The target was the bacterial ribosomal silencing factor RsfS: MLQNKLIEGEELAIAVAKHAFENKAKKIEVLNLKGISTIADYFVICNVASIPQLKALRRDVDKDIKSIYSVSPRAIEGSPESLWLIIDYVDVIFHIFHDDLRSTYSLEDLWSDASKLELAFLDAE

The starting design was a 69-residue minibinder: PRPFTEKEKKEVLQSMRDDLERELAEIDEEFANGEISAEEAIARKLEAMRRTGGNVRAFMQYAKALDNQ

Structure prediction before any mutation:
């Protein structure tokens, strides 16, 4: 019997973060929101340096996650021109900021009670 | 006007977080009661988060301007 693994939750958050890293996103953090907020279980947050890079990151991470795990976003909010794109994978929300806005929006401060996941792939570099 | 203290900034952010969480709970209740669709609930939650982020940005820019006067 073939077993299809449904990726979700922490595993999906780590996968999104890893593919963002492989596509040159910076300042990657994963916040654990379980028990803290009903908006999602995890946030994956990263920065890019330009609007073209933001467009490319959205496209390439979406392609990677879809091709490997057969998962597509449920919803997308914002636009590359708004410098903050929000991609809803249900229990994981992927935030792509332009460098200029990451600290201004302060999501980590807004959810300062959230723990951060350790990301092993960052240590391998 | 004088600069905000770090404590005051944290209190403002906590208030914005509390308001957002209250709005999210209201949306969840409307969905659970059958008053809105799942698609409507998702859209409203993401819009609420984006609006809250915009409010945080506006506040932090104002606070930084006061620091620099």
């Amino acid at each position: 019997m073939l077993q299809n693994k449904l990726i979700e939750g922490e595993e999906l958050a780590i996968a999104v973060a890893k593919h963002a890293f492989e596509n040159k996103a910076k300042k990657i953090e994963v916040l654990n929101l379980k028990g803290i907020s009903t908006i999602a279980d995890y946030f994956v947050i990263c920065n890019v340096a330009s609007i073209p890079q933001l467009k490319a990151l959205r496209r390439d991470v979406d392609k990677d996650i879809k091709s490997i795990y057969s998962v597509s976003p449920r919803a997308i909010e914002g636009s590359p021109e708004s410098l903050w794109l929000i991609i809803d994978y249900v229990d994981v929300i992927f935030h792509i900021f332009h460098d200029d806005l990451r600290s201004t929006y302060s999501l980590e401060d807004l959810w300062s009670d959230a723990s951060k996941l350790e990301l092993a792939f960052l240590d391998a570099e | 006007p004088r600069p905000f203290t770090e404590k005051e900034k944290k209190e403002v952010l906590q208030s914005m977080r509390d308001d957002l969480e209250r709005e999210l709970a209201e949306i969840d209740e409307e969905f659970a009661n059958g008053e809105i669709s799942a698609e409507e609930a998702i859209a409203r939650k993401l819009e609420a988060m984006r609006r809250t982020g915009g409010n945080v940005r506006a506040f932090m820019q104002y606070a930084k301007a006061l620091d620099n006067q």

The site on RsfS centred on a largely hydrophobic face of its β-sheet, including Phe43, Trp84 and Ile86, with acidic Glu77 and Asp88 alongside. It extended to the Ile36–Ile39 loop and the stretch from Thr104 to Asp113. The binder laid two helices across this surface. All structures and binding effects described here came from computation, and none was measured. Each variant was built on the incumbent, the best design at that point, and compared with it.

## Lys64→Arg

Binder Lys64, late in helix 2, had no persistent contact with RsfS. As far as binding the target went, Lys64→Arg was predicted to be neutral. The arginine only grazed target Ser103 and Thr104, probably too lightly to matter, and the starting design remained the incumbent.

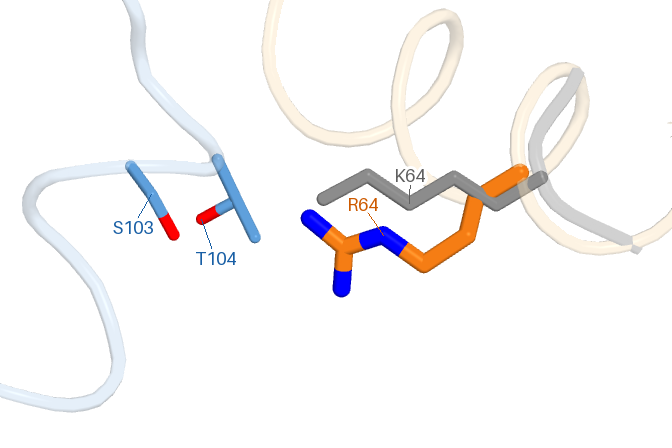
Lys64→Arg near target Ser103 and Thr104, with the old side chain gray, the new one orange and target residues blue. Here and below, any dashes link polar atoms that lie close in one sampled model; only those that persist from model to model count as bonds in the text.

## Glu21→Arg

Binder Glu21, in helix 1, rested against target Ser37 and hydrogen-bonded to both Ser37 and Trp111. The computed call for Glu21→Arg was that binding was sharply down. The variant could not be placed reliably on RsfS. A longer, positive side chain may have fitted poorly beside the loop.

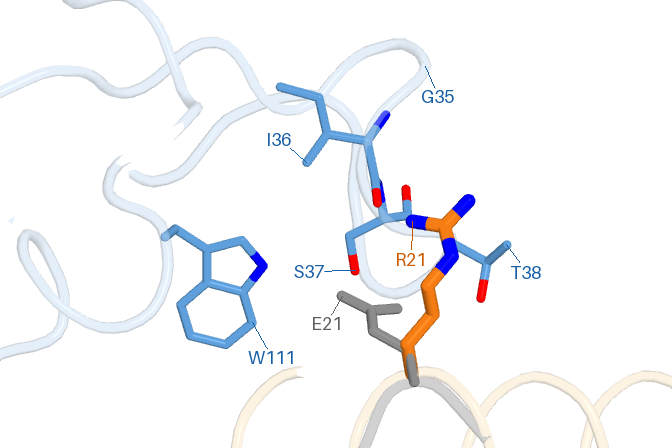
Glu21→Arg overlaid on the incumbent's pose, near target Ser37, Thr38 and Trp111.

## Leu46→Met and Thr52→Leu

In binder helix 2, Leu46 packed against target Glu77 and Asp88, while Thr52 brushed target Leu110. Per the model, Leu46→Met with Thr52→Leu probably impaired recognition of the target. The methionine kept only Asp88, and the new leucine skimmed target Trp111. Binder Met49 and Arg50 also lost their packing against target Ile93 and Ile86, respectively, suggesting a disturbed helix fit that could not be assigned to either mutation.

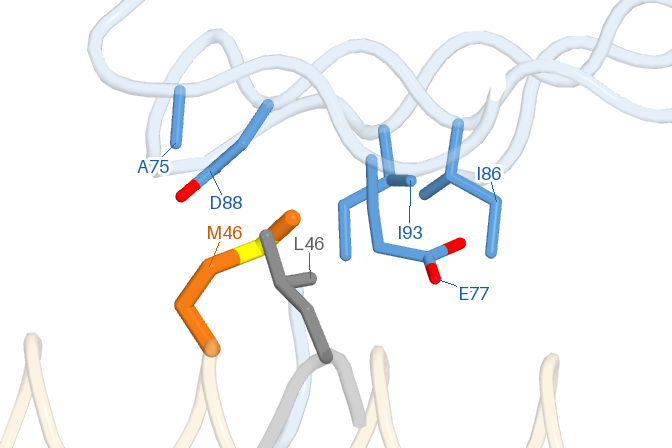
Leu46→Met near target Glu77, Ile86 and Asp88.

## Asp28→Ser and Arg50→Ala

Binder Asp28, in helix 1, hydrogen-bonded to target Thr38. Binder Arg50, in helix 2, lay against target Glu77, Trp84 and Ile86 and hydrogen-bonded to the Trp84 backbone. What Asp28→Ser with Arg50→Ala produced was weaker predicted binding. The serine made no lasting contact, and the alanine scarcely reached Trp84 and Ile86. Either truncation, or both, could have been responsible.

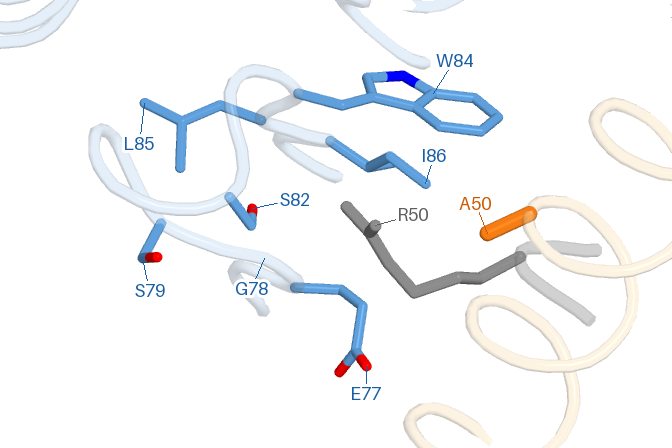
Arg50→Ala near target Glu77, Trp84 and Ile86.

## Arg17→Trp

Binder Arg17, in helix 1, hydrogen-bonded to the target backbone at Ile36 and Leu110, packed against Leu110 and Trp111, and formed a salt bridge with Asp113. For binding to RsfS, Arg17→Trp was predicted to be severely detrimental. No dependable pose emerged. An indole offers packing surface, but presumably could not replace the charge and hydrogen-bond donors of the guanidinium.

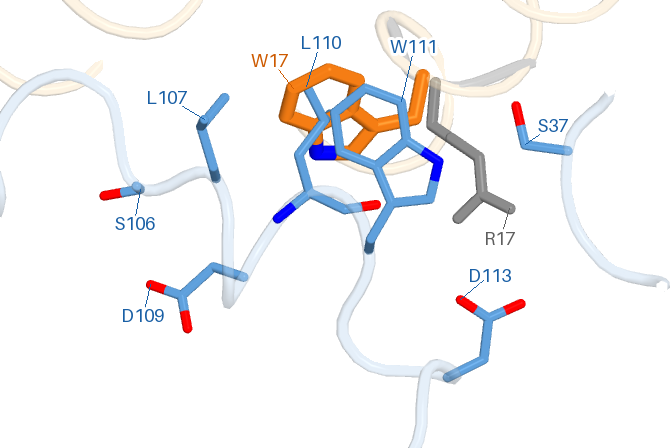
Arg17→Trp overlaid on the incumbent's pose, near target Leu110, Trp111 and Asp113.

## Glu21→Leu

This mutation replaced the binder carboxylate that bonded to target Ser37 and Trp111 with a branched hydrocarbon. The call for Glu21→Leu was a steep fall in predicted binding. The geometry of the complex was uncertain, but a greasy side chain plausibly sat badly against those polar groups.

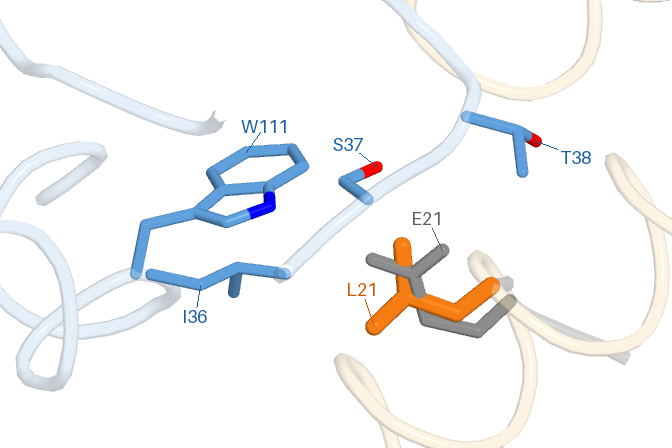
Glu21→Leu near target Ile36, Ser37 and Trp111.

## Leu46→Ile and Met49→Phe

Binder Met49 sat at the centre of the interface, among target Ile39, Phe43, Ile86, Ile93, His95 and Trp111. A turn away, binder Leu46 lay against target Glu77 and Asp88. By the model's account, Leu46→Ile with Met49→Phe probably impaired recognition greatly. There was no trustworthy pose to inspect. The ring may have overfilled the pocket, though β-branching at position 46 could also have contributed.

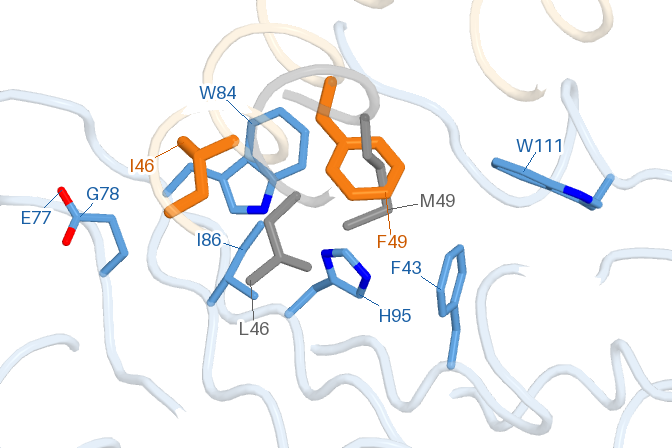
Met49→Phe and Leu46→Ile near target Phe43, Glu77, Ile86 and Trp111.

## Leu46→Ser

Here binder Leu46, the partner of target Glu77 and Asp88, was changed alone. Leu46→Ser produced much weaker modelled binding. The binder found no convincing placement, and the likely reason was that a small polar residue could not supply leucine's packing against the sheet.

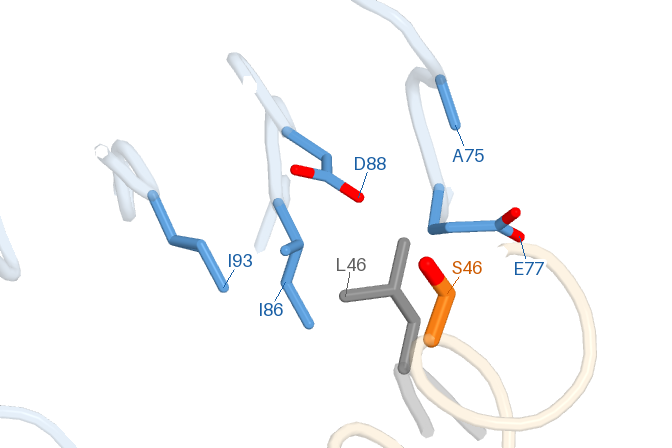
Leu46→Ser near target Glu77, Asp88 and Ile93.

## Arg50→Val

Binder Arg50, which touched target Glu77, Trp84 and Ile86, was now changed with binder Asp28 left in place. In terms of target binding, Arg50→Val was computed to be neutral, and it was not kept. Valine made only glancing contact with Trp84 and Ile86 and lost the backbone hydrogen bond. Arginine's contacts therefore seemed dispensable, hinting that the earlier paired loss involved Asp28→Ser or alanine's smaller size.

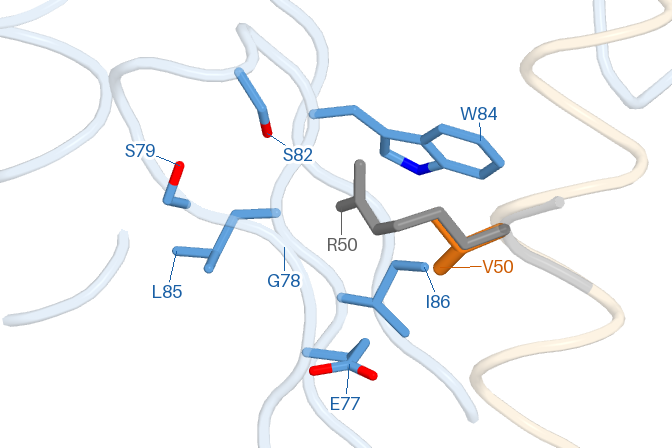
Arg50→Val near target Glu77, Trp84 and Ile86.

## Glu21→Tyr

This variant put a phenol where binder Glu21 hydrogen-bonded to target Ser37 and Trp111. The prediction for Glu21→Tyr had binding far down. No reliable complex was obtained. Tyrosine can hydrogen-bond, but its ring was probably too bulky for this spot.

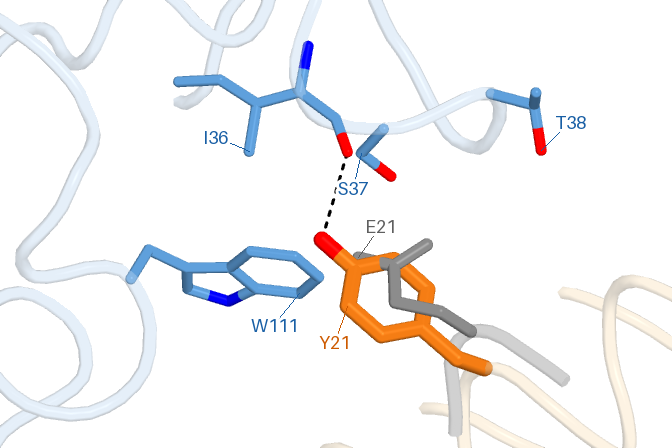
Glu21→Tyr near target Ser37, Thr38 and Trp111.

## Leu46→Asp

Aspartate roughly mimicked the branching of binder Leu46, which rested on target Glu77 and Asp88, while adding a charge. Per the model, Leu46→Asp probably damaged recognition badly. It packed against target Glu77 and Ile86, bringing its carboxylate close to that of Glu77, so repulsion was a likely cause. Binder Arg17 also lost its hydrogen bond to the target Ile36 backbone.

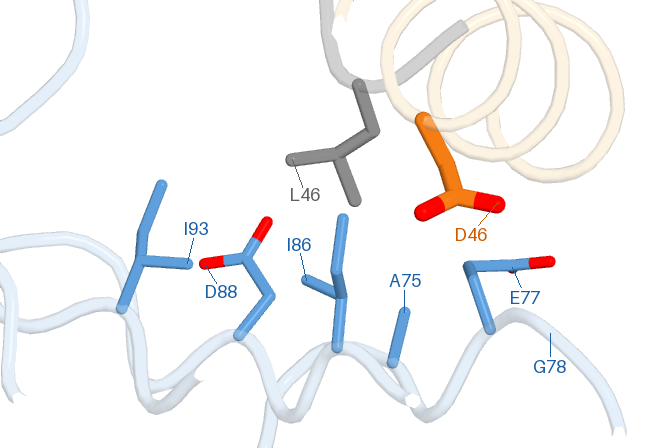
Leu46→Asp near target Glu77, Ile86 and Asp88.

## Ile42→Trp and Gln61→Met

Toward opposite ends of binder helix 2, Ile42 leaned on target Arg74 and Gln61 just reached target Thr104. What Ile42→Trp with Gln61→Met yielded was far weaker predicted binding. The pose was unresolved. Crowding by the tryptophan was plausible, but neither mutation was tested alone.

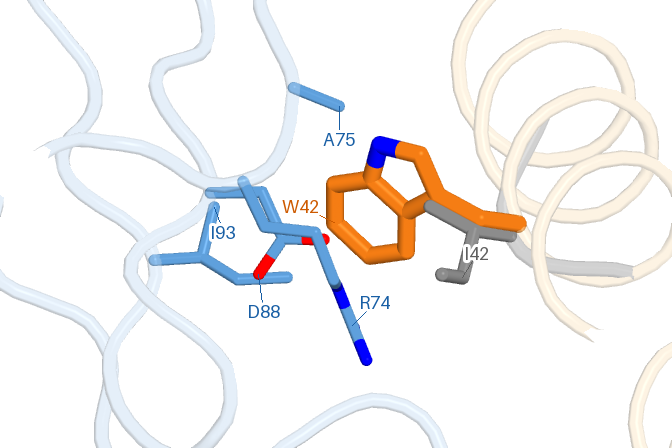
Ile42→Trp overlaid on the incumbent's pose, near target Arg74, Ala75 and Asp88.

## Arg17→Val

Binder Arg17, which reached target Ile36, Leu110, Trp111 and Asp113, was exchanged for a short hydrophobic residue. As far as modelled binding went, Arg17→Val was strongly detrimental. Again the binder could not be positioned with confidence. With both large and small replacements faring poorly, arginine's reach and polar tip seemed to be what mattered.

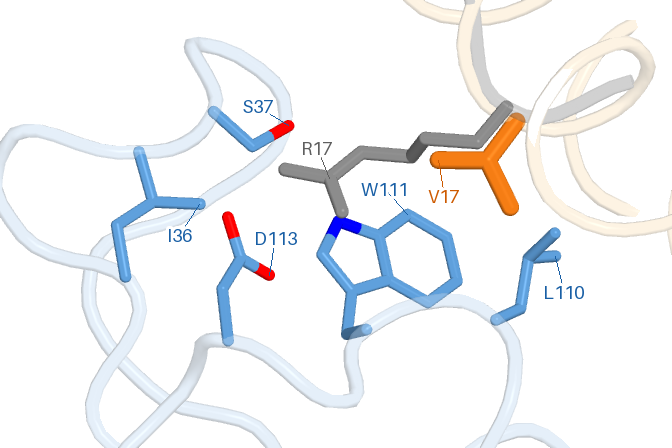
Arg17→Val overlaid on the incumbent's pose, near target Ile36, Leu110 and Asp113.

## Met49→Leu

Binder Met49 was changed alone in its pocket of target Ile39, Phe43, Ile86, Ile93, His95 and Trp111. The computed call for Met49→Leu was that binding was sharply up, and this variant became the incumbent. Leucine retained only Phe43, Ile86 and Trp111, so the contacts themselves did not explain the gain. Perhaps its compact shape fitted better, or it gave up less flexibility on burial.

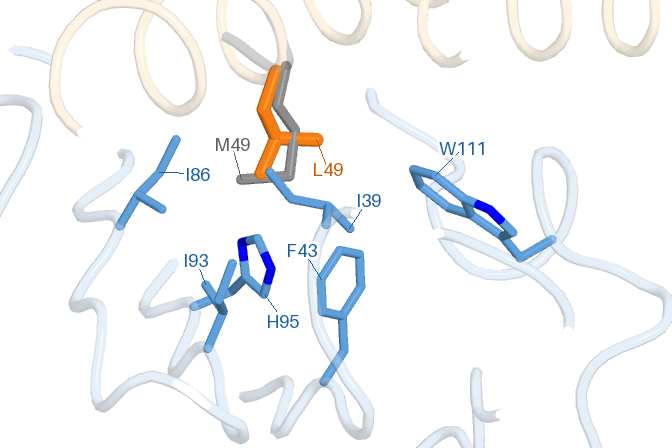
Met49→Leu near target Phe43, Ile86, His95 and Trp111.

## Gly54→Glu and Arg57→Ala

In helix 2 of the new incumbent, Gly54 grazed target Tyr105, while binder Arg57 packed against target Thr104 and Tyr105 and hydrogen-bonded to Thr104. Per the model, Gly54→Glu with Arg57→Ala probably enhanced recognition, and both were carried forward. The glutamate lay against Tyr105, and the alanine kept arginine's packing partners without the hydrogen bond. Added packing or a steadier helix without the glycine may have helped, but the mutations were never separated.

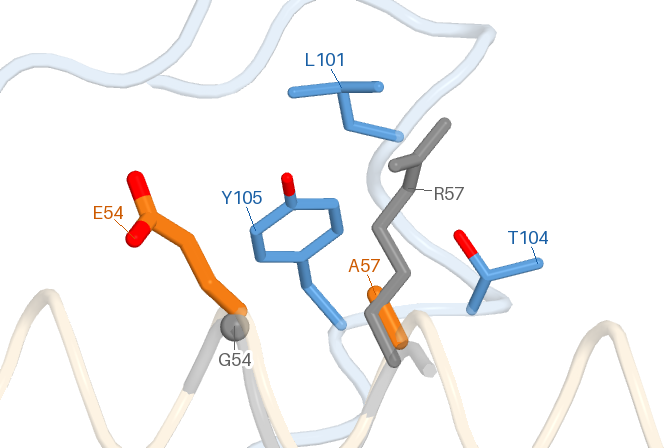
Arg57→Ala and Gly54→Glu near target Leu101, Thr104 and Tyr105.

## Glu21→Ser

In this incumbent, binder Glu21 still touched and hydrogen-bonded to target Ser37, but no longer bonded to Trp111. Glu21→Ser produced essentially unaltered predicted binding, and the glutamate stayed. Serine held no stable contact, and binder Arg17 lost its bond to the target Ile36 backbone. The earlier losses at position 21 may thus have reflected unsuitable side chains more than missing hydrogen bonds, although the background had also changed.

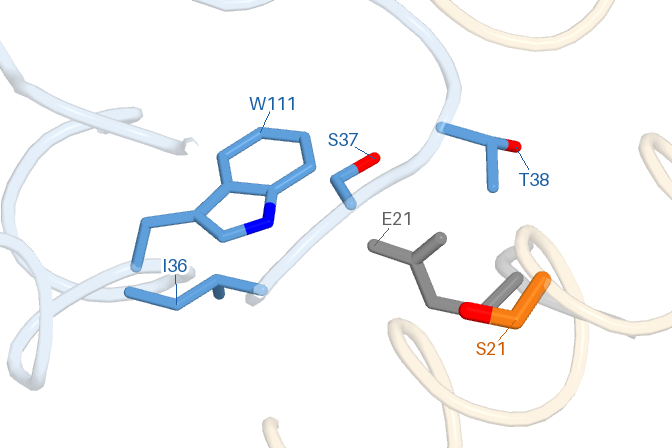
Glu21→Ser near target Ile36, Ser37 and Trp111.

## Glu21→Ala and Gly53→Glu

Binder Glu21 engaged target Ser37, and binder Gly53, in helix 2, lightly touched target Trp84 and Tyr105. For target binding, Glu21→Ala with Gly53→Glu was predicted to be highly detrimental. The alanine made no persistent contact, while the new glutamate pressed against target Trp84 and Leu107 and hydrogen-bonded to His95. Binder Leu49 lost target Trp111, and binder Arg17 and Arg50 lost their bonds to the target backbone at Ile36 and Glu77, respectively. Since serine had been tolerated at position 21, wedging by Glu53 was the likelier cause, though it was not isolated.

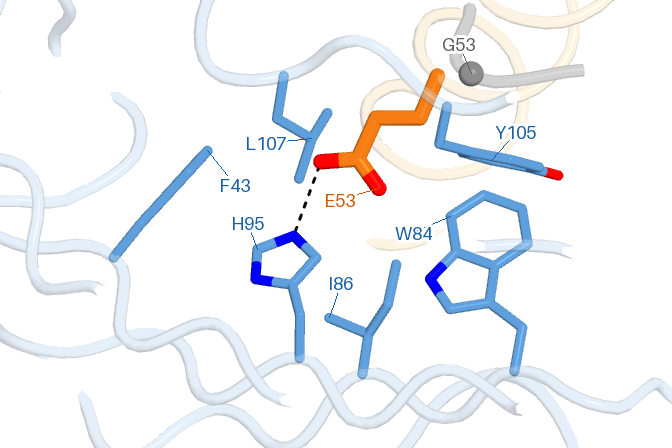
Gly53→Glu near target Trp84, His95 and Leu107.

## What RsfS wanted from a binder

The best design carried Met49→Leu, Gly54→Glu and Arg57→Ala: PRPFTEKEKKEVLQSMRDDLERELAEIDEEFANGEISAEEAIARKLEALRRTGENVAAFMQYAKALDNQ

Its interface was modelled with confidence, and its predicted binding was far better than that of the start.

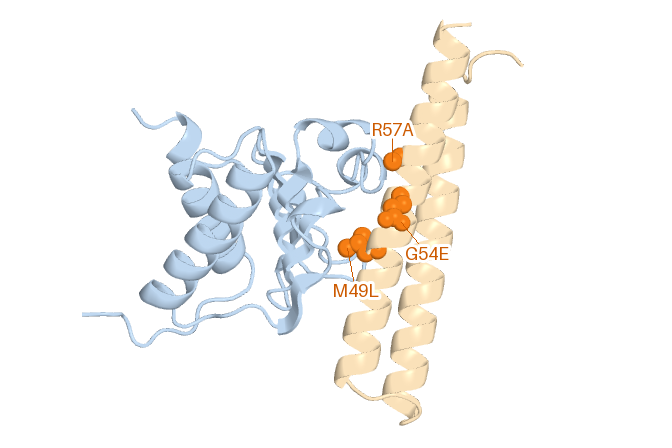
The final complex, with RsfS pale blue, the binder pale orange and side chains that differ from the start as orange spheres.

The predictions favored an interface carried by binder positions 17, 46 and 49. At 17 they favored arginine, reaching the target backbone and Asp113. At 46 they favored leucine against target Glu77 and Asp88, and at 49 leucine in the hollow formed by target Phe43, Ile86 and Trp111. Binder Glu54 and Ala57 were favored as a pair beside target Thr104 and Tyr105. Binder position 21 accepted glutamate or, in the final background, serine, while position 50 tolerated valine and position 64 arginine.

The predictions argued against bulky or hydrophobic residues at binder position 21, tryptophan or valine at 17, and serine or aspartate at 46. More tentatively, because they appeared only in double mutants, aromatics at 42 or 49 and glutamate in place of Gly53 also looked best avoided.